# A nanobody against a viral DUF5405 protein

The surface this nanobody covers on its target, a viral DUF5405 domain-containing protein, consists of a helix with exposed hydrophobic side chains, an acidic loop and the start of a second helix. All structures and outcomes described here are predictions from computation, untested in the laboratory.

Target sequence: MKILKEPTKDEVGYALGSDDMNFILYSLSIAKSGKQEGEIRRTPIGYFSTVKACLERVKFMEVISSDLNDLEALDKRVQATIDACIKNLGDLNFIHKH

Starting nanobody: QVQLAESGGGLVQAGGSLRLSCAASGRGFSPYFMGWFRQAPGKERDFVAGIFARDGSIYYADSVKGRFTITRDNYKNTLYLQMDSLKPEDTAVYYCKGIFLRLGTRKLEHVWGQGTLVTVSS

Computed backbone of the complex, before any changes:
């Protein structure tokens, strides 16, 4: 499993895994309360045949989770997240599995 | 200034169907995104399905894919969620969420509806 973006208390992160058939996109969140407070929860949010499809889902997740009220600011935030994910995909082994 | 009103919730037995509606009202806006979220007791609000108005792209949570169908009526600014093959796990308050572009500006308005309760009994 490759971490694409680390989670914070206020923002979800993302990770990429794979099985024999798919790339698996995970969201990463920090538990805010309860017995597991502070632990990172890993939730599969989609199964995709390409890393590009995973990144398109990340763009979607960033839009729907945002409270930004300016279109340019939203676009910049989404692009910054995607740029970080691409930087962390420097391990070409995931890219070659598509 | 934009308001969302959900309807169509109720009590239904497992395997049944419901259709939720979300009407957007107000003036001087165009939709950017409309979607459904749900919150079960003791859980956080989770994404269910959504549509981007610009390109019509549709997204579903894996847990509802194949069972739920999201549609939008462009003329009425109304979002629908057809829910088939309902399971007790689908029991939640369903919220409509919209992101709207104020016409003549680059301002986005984030709007939530008040929610409509869906209860699926076994």
């Amino acid at each position: 499993m490759k971490i694409l973006k680390e989670p914070t208390k206020d923002e979800v992160g993302y990770a990429l895994g794979s099985d024999d058939m798919n790339f698996i996109l995970y969201s990463l969140s920090i538990a805010k309360s309860g017995k597991q407070e502070g632990e990172i929860r890993r939730t599969p949010i989609g199964y995709f045949s390409t890393v590009k499809a995973c990144l398109e889902r990340v763009k979607f997740m960033e839009v729907i989770s945002s409270d930004l009220n300016d279109l340019e600011a939203l676009d910049k935030r989404v692009q910054a997240t995607i740029d970080a994910c691409i930087k962390n995909l420097g391990d070409l082994n995931f890219i070659h599995k598509h | 200034q934009v308001q969302l009103a959900e309807s169509g919730g109720g009590l239904v037995q497992a395997g049944g169907s419901l259709r939720l509606s979300c009407a957007a009202s107000g003036r001087g806006f165009s939709p950017y995104f409309m979607g459904w979220f749900r919150q079960a007791p003791g859980k956080e609000r989770d994404f269910v399905a959504g549509i981007f108005a610009r390109d019509g792209s549709i997204y579903y949570a894996d847990s509802v894919k194949g069972r739920f169908t999201i549609t939008r009526d462009n003329y009425k600014n109304t979002l629908y969620l057809q829910m088939d093959s309902l399971k007790p796990e689908d029991t939640a308050v369903y919220y409509c969420k919209g992101i709207f572009l104020r016409l003549g500006t680059r301002k986005l308005e984030h709007v939530w509806g008040q929610g409509t309760l869906v209860t699926v009994s076994s």

Numbering runs sequentially along each chain, without an antibody scheme. The target's first helix presents Arg57, Phe60, Val63 and Ile64, the loop spans Ser66 to Asp70, and the second helix offers Leu71, Glu72 and Leu74. Each step edits the nanobody and is compared with the best design so far, called the reference. In every contact described, a nanobody residue is paired with partners on the target.

## CDR3 and the margins of the site

The first step combines Y59W in CDR2, where tyrosine lies against the target's Arg57 and Phe60, with K107H in CDR3, where lysine grazes Asn69. The pair scores above the starting design and becomes the reference. Trp59 extends its reach to Glu56, His107 settles against Asn69, and the nanobody's Arg106 gains a salt bridge to Asp70. The broader indole plausibly covers more helix, although either edit could be responsible.

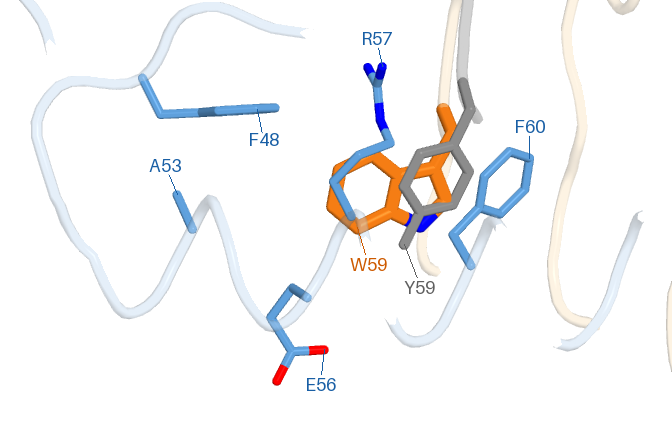
Y59W beside target Glu56, Arg57 and Phe60, with the old side chain in gray, the new one in orange and target residues in blue. Here and below, any dashes link polar atoms that lie close in one sampled model; the description keeps to bonds found in a majority of the models.

H107L and H110I then replace the histidine resting on the target's Asn69 and another that touches Asp67 and hydrogen-bonds to the Leu68 backbone. Together they are predicted to impair binding. Leu107 hardly reaches Asn69, Ile110 cannot form the side-chain hydrogen bond, and the Arg106 bridge to Asp70 disappears. Aliphatic groups appear poorly matched to this polar loop.

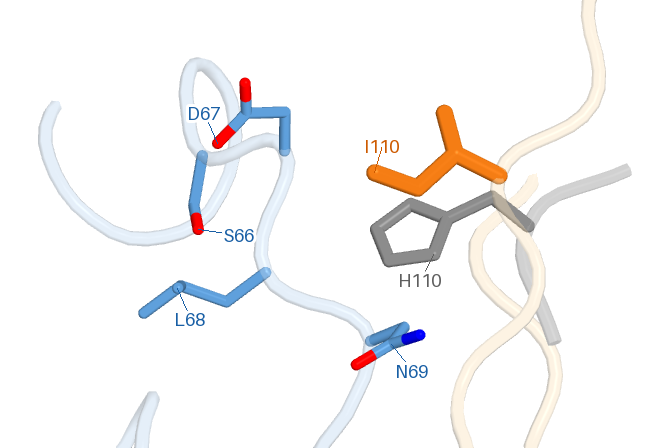
H110I next to target Ser66, Asp67, Leu68 and Asn69.

Neither CDR3 residue altered by F100W and R102P has a stable contact with the target. The variant scores far below the reference. The replacements make no lasting contact either, while the nanobody's Arg106 loses Asp70 and its Tyr32 gains Val63. These shifts hardly account for the drop; proline or the larger ring may distort CDR3.

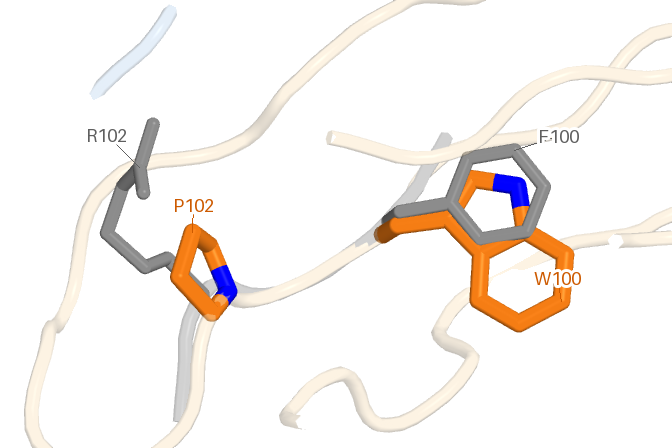
F100W and R102P, with no target residue near enough to draw.

F33Y adds a hydroxyl to a CDR1 ring lying on the target's Phe60 and Ile64, while R106G removes a side chain bridging to Asp70 and Glu72 from a residue whose backbone bonds to that of Leu71. Predicted binding is essentially unchanged, so the reference stays. Tyr33 keeps the ring contacts and Gly106 the backbone bond. The exposed salt bridges may contribute little, unless tyrosine offsets their loss.

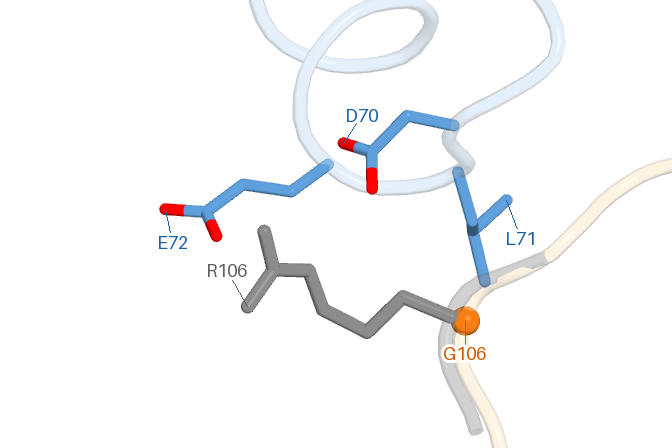
R106G near target Asp70, Leu71 and Glu72.

The next step exchanges the same arginine through R106T and, through H110R, the histidine facing the target's Asp67 and Leu68. This design scores level with the reference and is not retained. Thr106 keeps the Leu71 backbone bond and hydrogen-bonds to Asp70, while Arg110 bonds to the Ser66 and Leu68 backbone. Polar bonding is preserved, and gains elsewhere may balance the loss of the nanobody's Phe33 contact with Phe60 and His107 contact with Asn69.

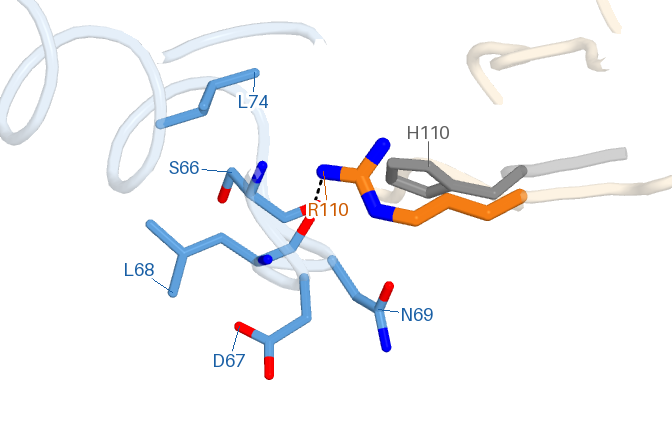
H110R alongside target Ser66, Asp67, Leu68 and Asn69.

## The first helix and neighbouring contacts

F52E replaces a CDR2 ring touching the target's Phe60 and Val63, and R106K shortens the side chain paired with Asp70 and Glu72. The combination is predicted to improve binding and is adopted as the reference. Glu52 retains only Phe60, while Lys106 keeps the Glu72 bridge and Leu71 backbone bond. Elsewhere, the nanobody's Tyr32 reaches Val63, and its Trp59 and Asp62 meet Phe48 and Tyr47 on a target strand. A small adjustment in seating may explain the gain better than either new side chain does.

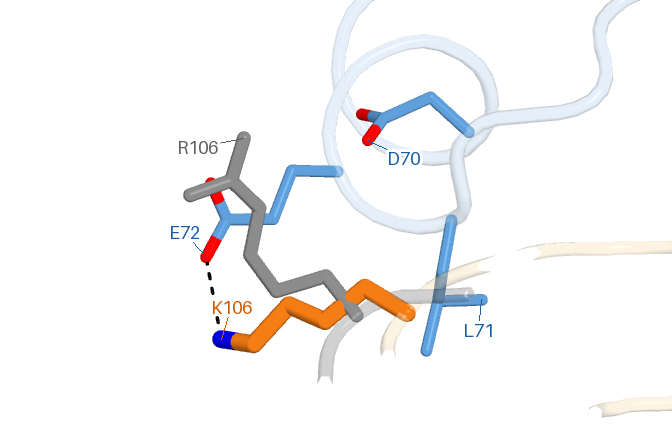
R106K beside target Asp70, Leu71 and Glu72.

F33I removes the ring over the target's Phe60 and Ile64, and G50N adds a side chain where glycine only skims Phe60. The result falls far below the reference. No binding arrangement is predicted with confidence, so new contacts cannot be assigned. Loss of the flat ring or crowding at position 50 could be the cause.

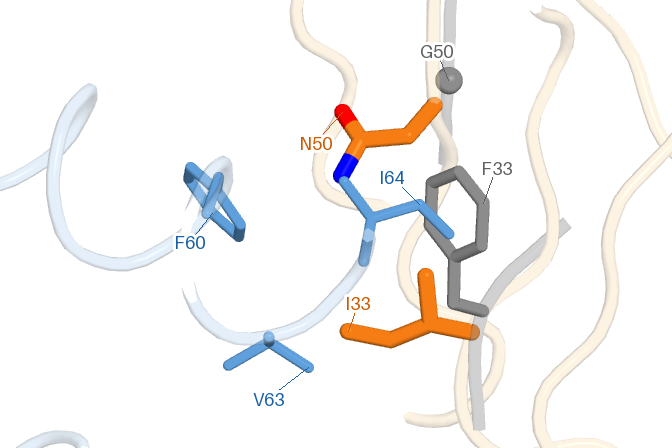
F33I and G50N facing target Phe60, Val63 and Ile64.

Y32R changes a tyrosine lying across the target's Val63, Leu71 and Leu74. It comes with G50S, at the glycine near Phe60, and L101F, at a leucine brushing Leu71. Predicted binding is severely impaired, and the nanobody cannot be placed reliably. A charge on this hydrophobic patch is a plausible liability, but so is the added bulk at the other positions.

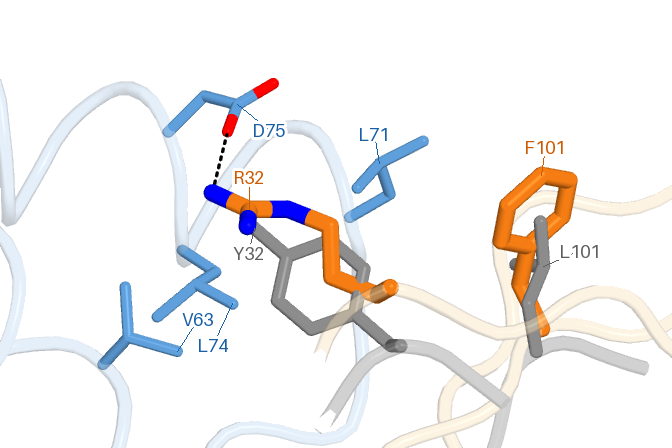
Y32R and L101F near target Val63, Leu71, Leu74 and Asp75.

H107L, at the histidine now hydrogen-bonded to the target's Asn69 backbone, is next paired with L108D. The nanobody's Leu108 also bonds to that backbone and nestles among Asn69, Asp70, Leu71 and Leu74. This variant scores far below the reference, and its placement is uncertain. Aspartate would put a negative charge between leucines and beside Asp70, probably a costly exchange.

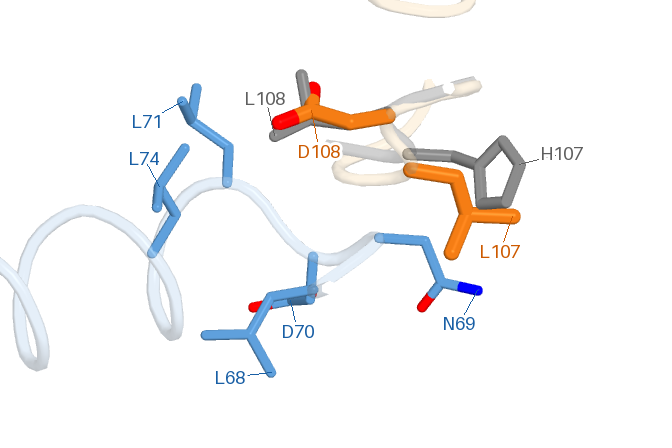
L108D and H107L, overlaid on the earlier design's pose, with target Asn69, Asp70, Leu71 and Leu74.

W59I removes the indole spanning the target's Phe48, Glu56, Arg57 and Phe60, while H107L again removes the histidine on Asn69. A large loss of binding is predicted. Ile59 reaches only Arg57 and Phe60, and Leu107 loses the hydrogen bond and most of its contact. Both edits reduce coverage, which likely explains the decline, though their shares cannot be separated.

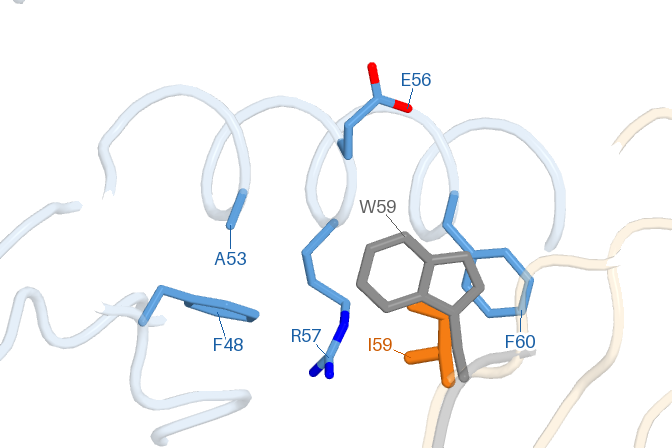
W59I against target Phe48, Glu56, Arg57 and Phe60.

## Where the helices meet the loop

F33Y returns at the ring over the target's Phe60 and Ile64. With it come R54K, at a CDR2 arginine bridging to Asp75, and H110N, at the histidine touching Asp67 and bonded to Leu68. The design scores above the reference and replaces it. Tyr33 adds Val63, Asn110 bonds to the backbone of both Asp67 and Leu68, and Lys54 has no persistent partner. The nanobody's Lys97 also bonds to the Ile64 and Ser66 backbone, and its Phe47 gains Met61, although Tyr32 releases Leu74. The richer backbone bonding may outweigh the lost salt bridge.

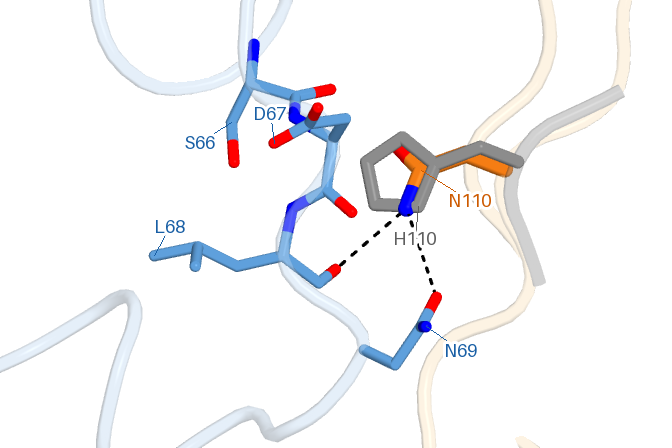
H110N beside target Ser66, Asp67, Leu68 and Asn69.

M34L and G35F alter adjacent CDR1 residues that only lightly touch the target's Ile64. They are predicted to impair binding greatly. Leu34 makes no stable contact, whereas Phe35 lands on Phe60 and Ile64. The nanobody's Tyr33 loses Ile64, Phe47 loses Met61, and Glu52 trades Phe60 for a bridge to Lys59. The new ring seems to displace existing packing.

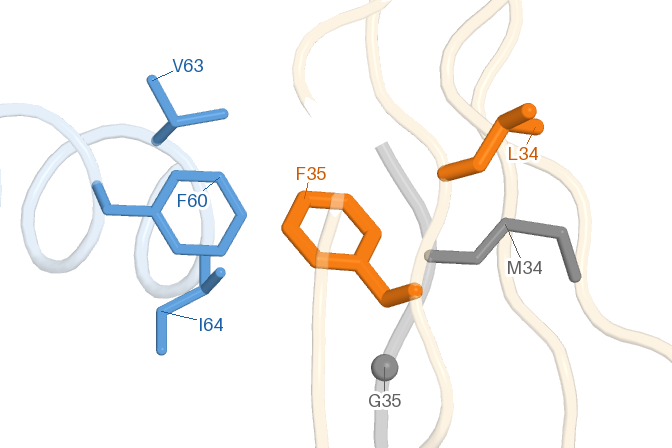
G35F and M34L near target Phe60, Val63 and Ile64.

Y33L changes the ring on the target's Phe60, Val63 and Ile64; L108V shortens the leucine reaching from Asn69 to Leu74; and N110Y replaces the amide bonded to Asp67 and Leu68. Their combination scores far below the reference. Leu33 keeps its partners, but Val108 loses Asp70 and Leu74, and Tyr110 exchanges the loop hydrogen bonds for a bond to the Val63 backbone. A looser fit to the loop is a likely contributor.

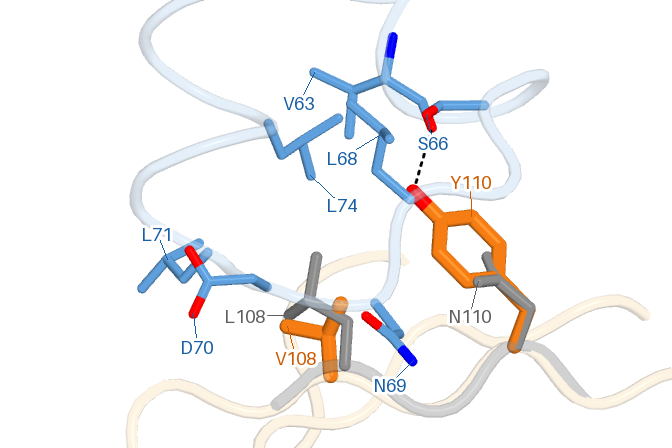
L108V and N110Y among target Val63, Ser66, Leu68, Asn69, Leu71 and Leu74.

I99W enlarges a CDR3 residue on the target's Val63 and Ile64, and K106M removes the charge paired with Glu72. The predicted effect is a plain weakening of binding. Met106 keeps the Leu71 backbone bond but has no salt bridge, and Trp99 touches only Ile64. Despite new contacts elsewhere, the nanobody's Tyr33 and Lys97 both lose Ile64. Since uncharged residues were tolerated at 106 earlier, crowding by tryptophan is the likelier cause.

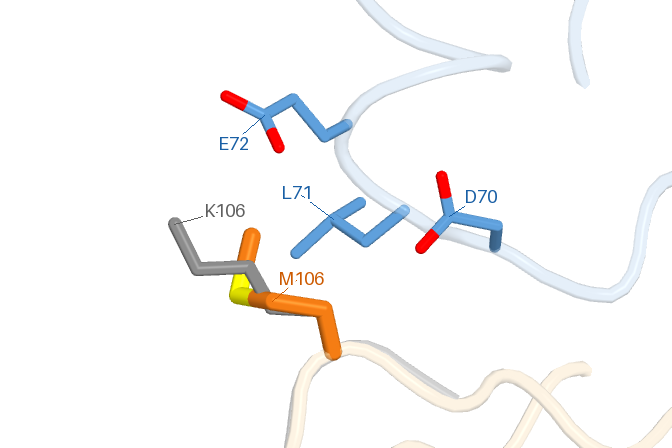
K106M next to target Asp70, Leu71 and Glu72.

E52L replaces the glutamate on the target's Phe60, and L101R the leucine at the edge of Leu71. This pair scores far below the reference. Leu52 holds no steady contact, and Arg101 remains as peripheral as its predecessor. The contacts leave the size of the loss unexplained.

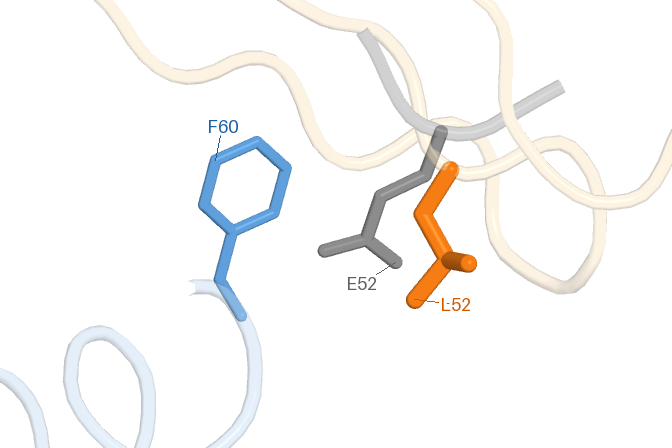
E52L near target Phe60.

Y32N shrinks the residue covering the target's Val63 and Leu71, while G50P introduces proline at the glycine beside Phe60. Binding is predicted to be much impaired. Asn32 loses hold of the target, and Pro50 presses on Phe60 and Ile64. The nanobody's Phe47 leaves Phe60, and Trp59 shifts from Phe48 and Glu56 to Ile45 and Met61, suggesting that the whole binder is pushed out of position.

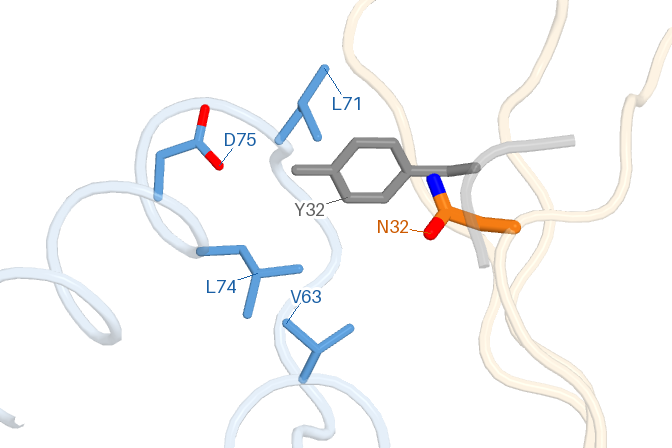
Y32N facing target Val63, Leu71, Leu74 and Asp75.

## The interface as a whole

The best design carries F33Y, F52E, R54K, Y59W, R106K, K107H and H110N. It scores far above the start, and its interface is predicted with moderate confidence.

Final nanobody: QVQLAESGGGLVQAGGSLRLSCAASGRGFSPYYMGWFRQAPGKERDFVAGIEAKDGSIWYADSVKGRFTITRDNYKNTLYLQMDSLKPEDTAVYYCKGIFLRLGTKHLENVWGQGTLVTVSS

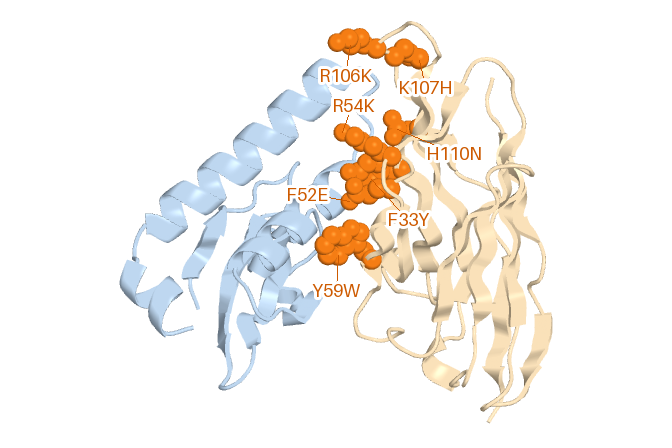
The final complex, with the target in pale blue, the nanobody in pale orange and side chains that differ from the start as orange spheres.

Because no edit was made alone, individual preferences remain inferences. Over the target's Phe60, Val63, Ile64 and Leu71, the predictions favor hydrophobic cover from the nanobody's Tyr32, Tyr33, Phe37, Phe47 and Ile99, with a broad Trp59 extending towards Phe48. Glu52 is accepted at the edge of this patch.

Along the target's loop, they favor hydrogen bonds to the backbone from the nanobody's Lys97, His107 and Asn110, together with main-chain pairing at 106 and 108. Position 108 appears to need a hydrophobic side chain long enough to reach Leu74, whereas 106 tolerates variety and its salt bridges seem secondary.

The predictions argue against filling the space at the nanobody's Gly35 or Gly50, enlarging Ile99, removing the rings at 32, 33 or 59, charging position 108, or putting aliphatic residues at 107 and 110. They also favor leaving positions 100 to 102 intact, even though these make little direct contact with the target.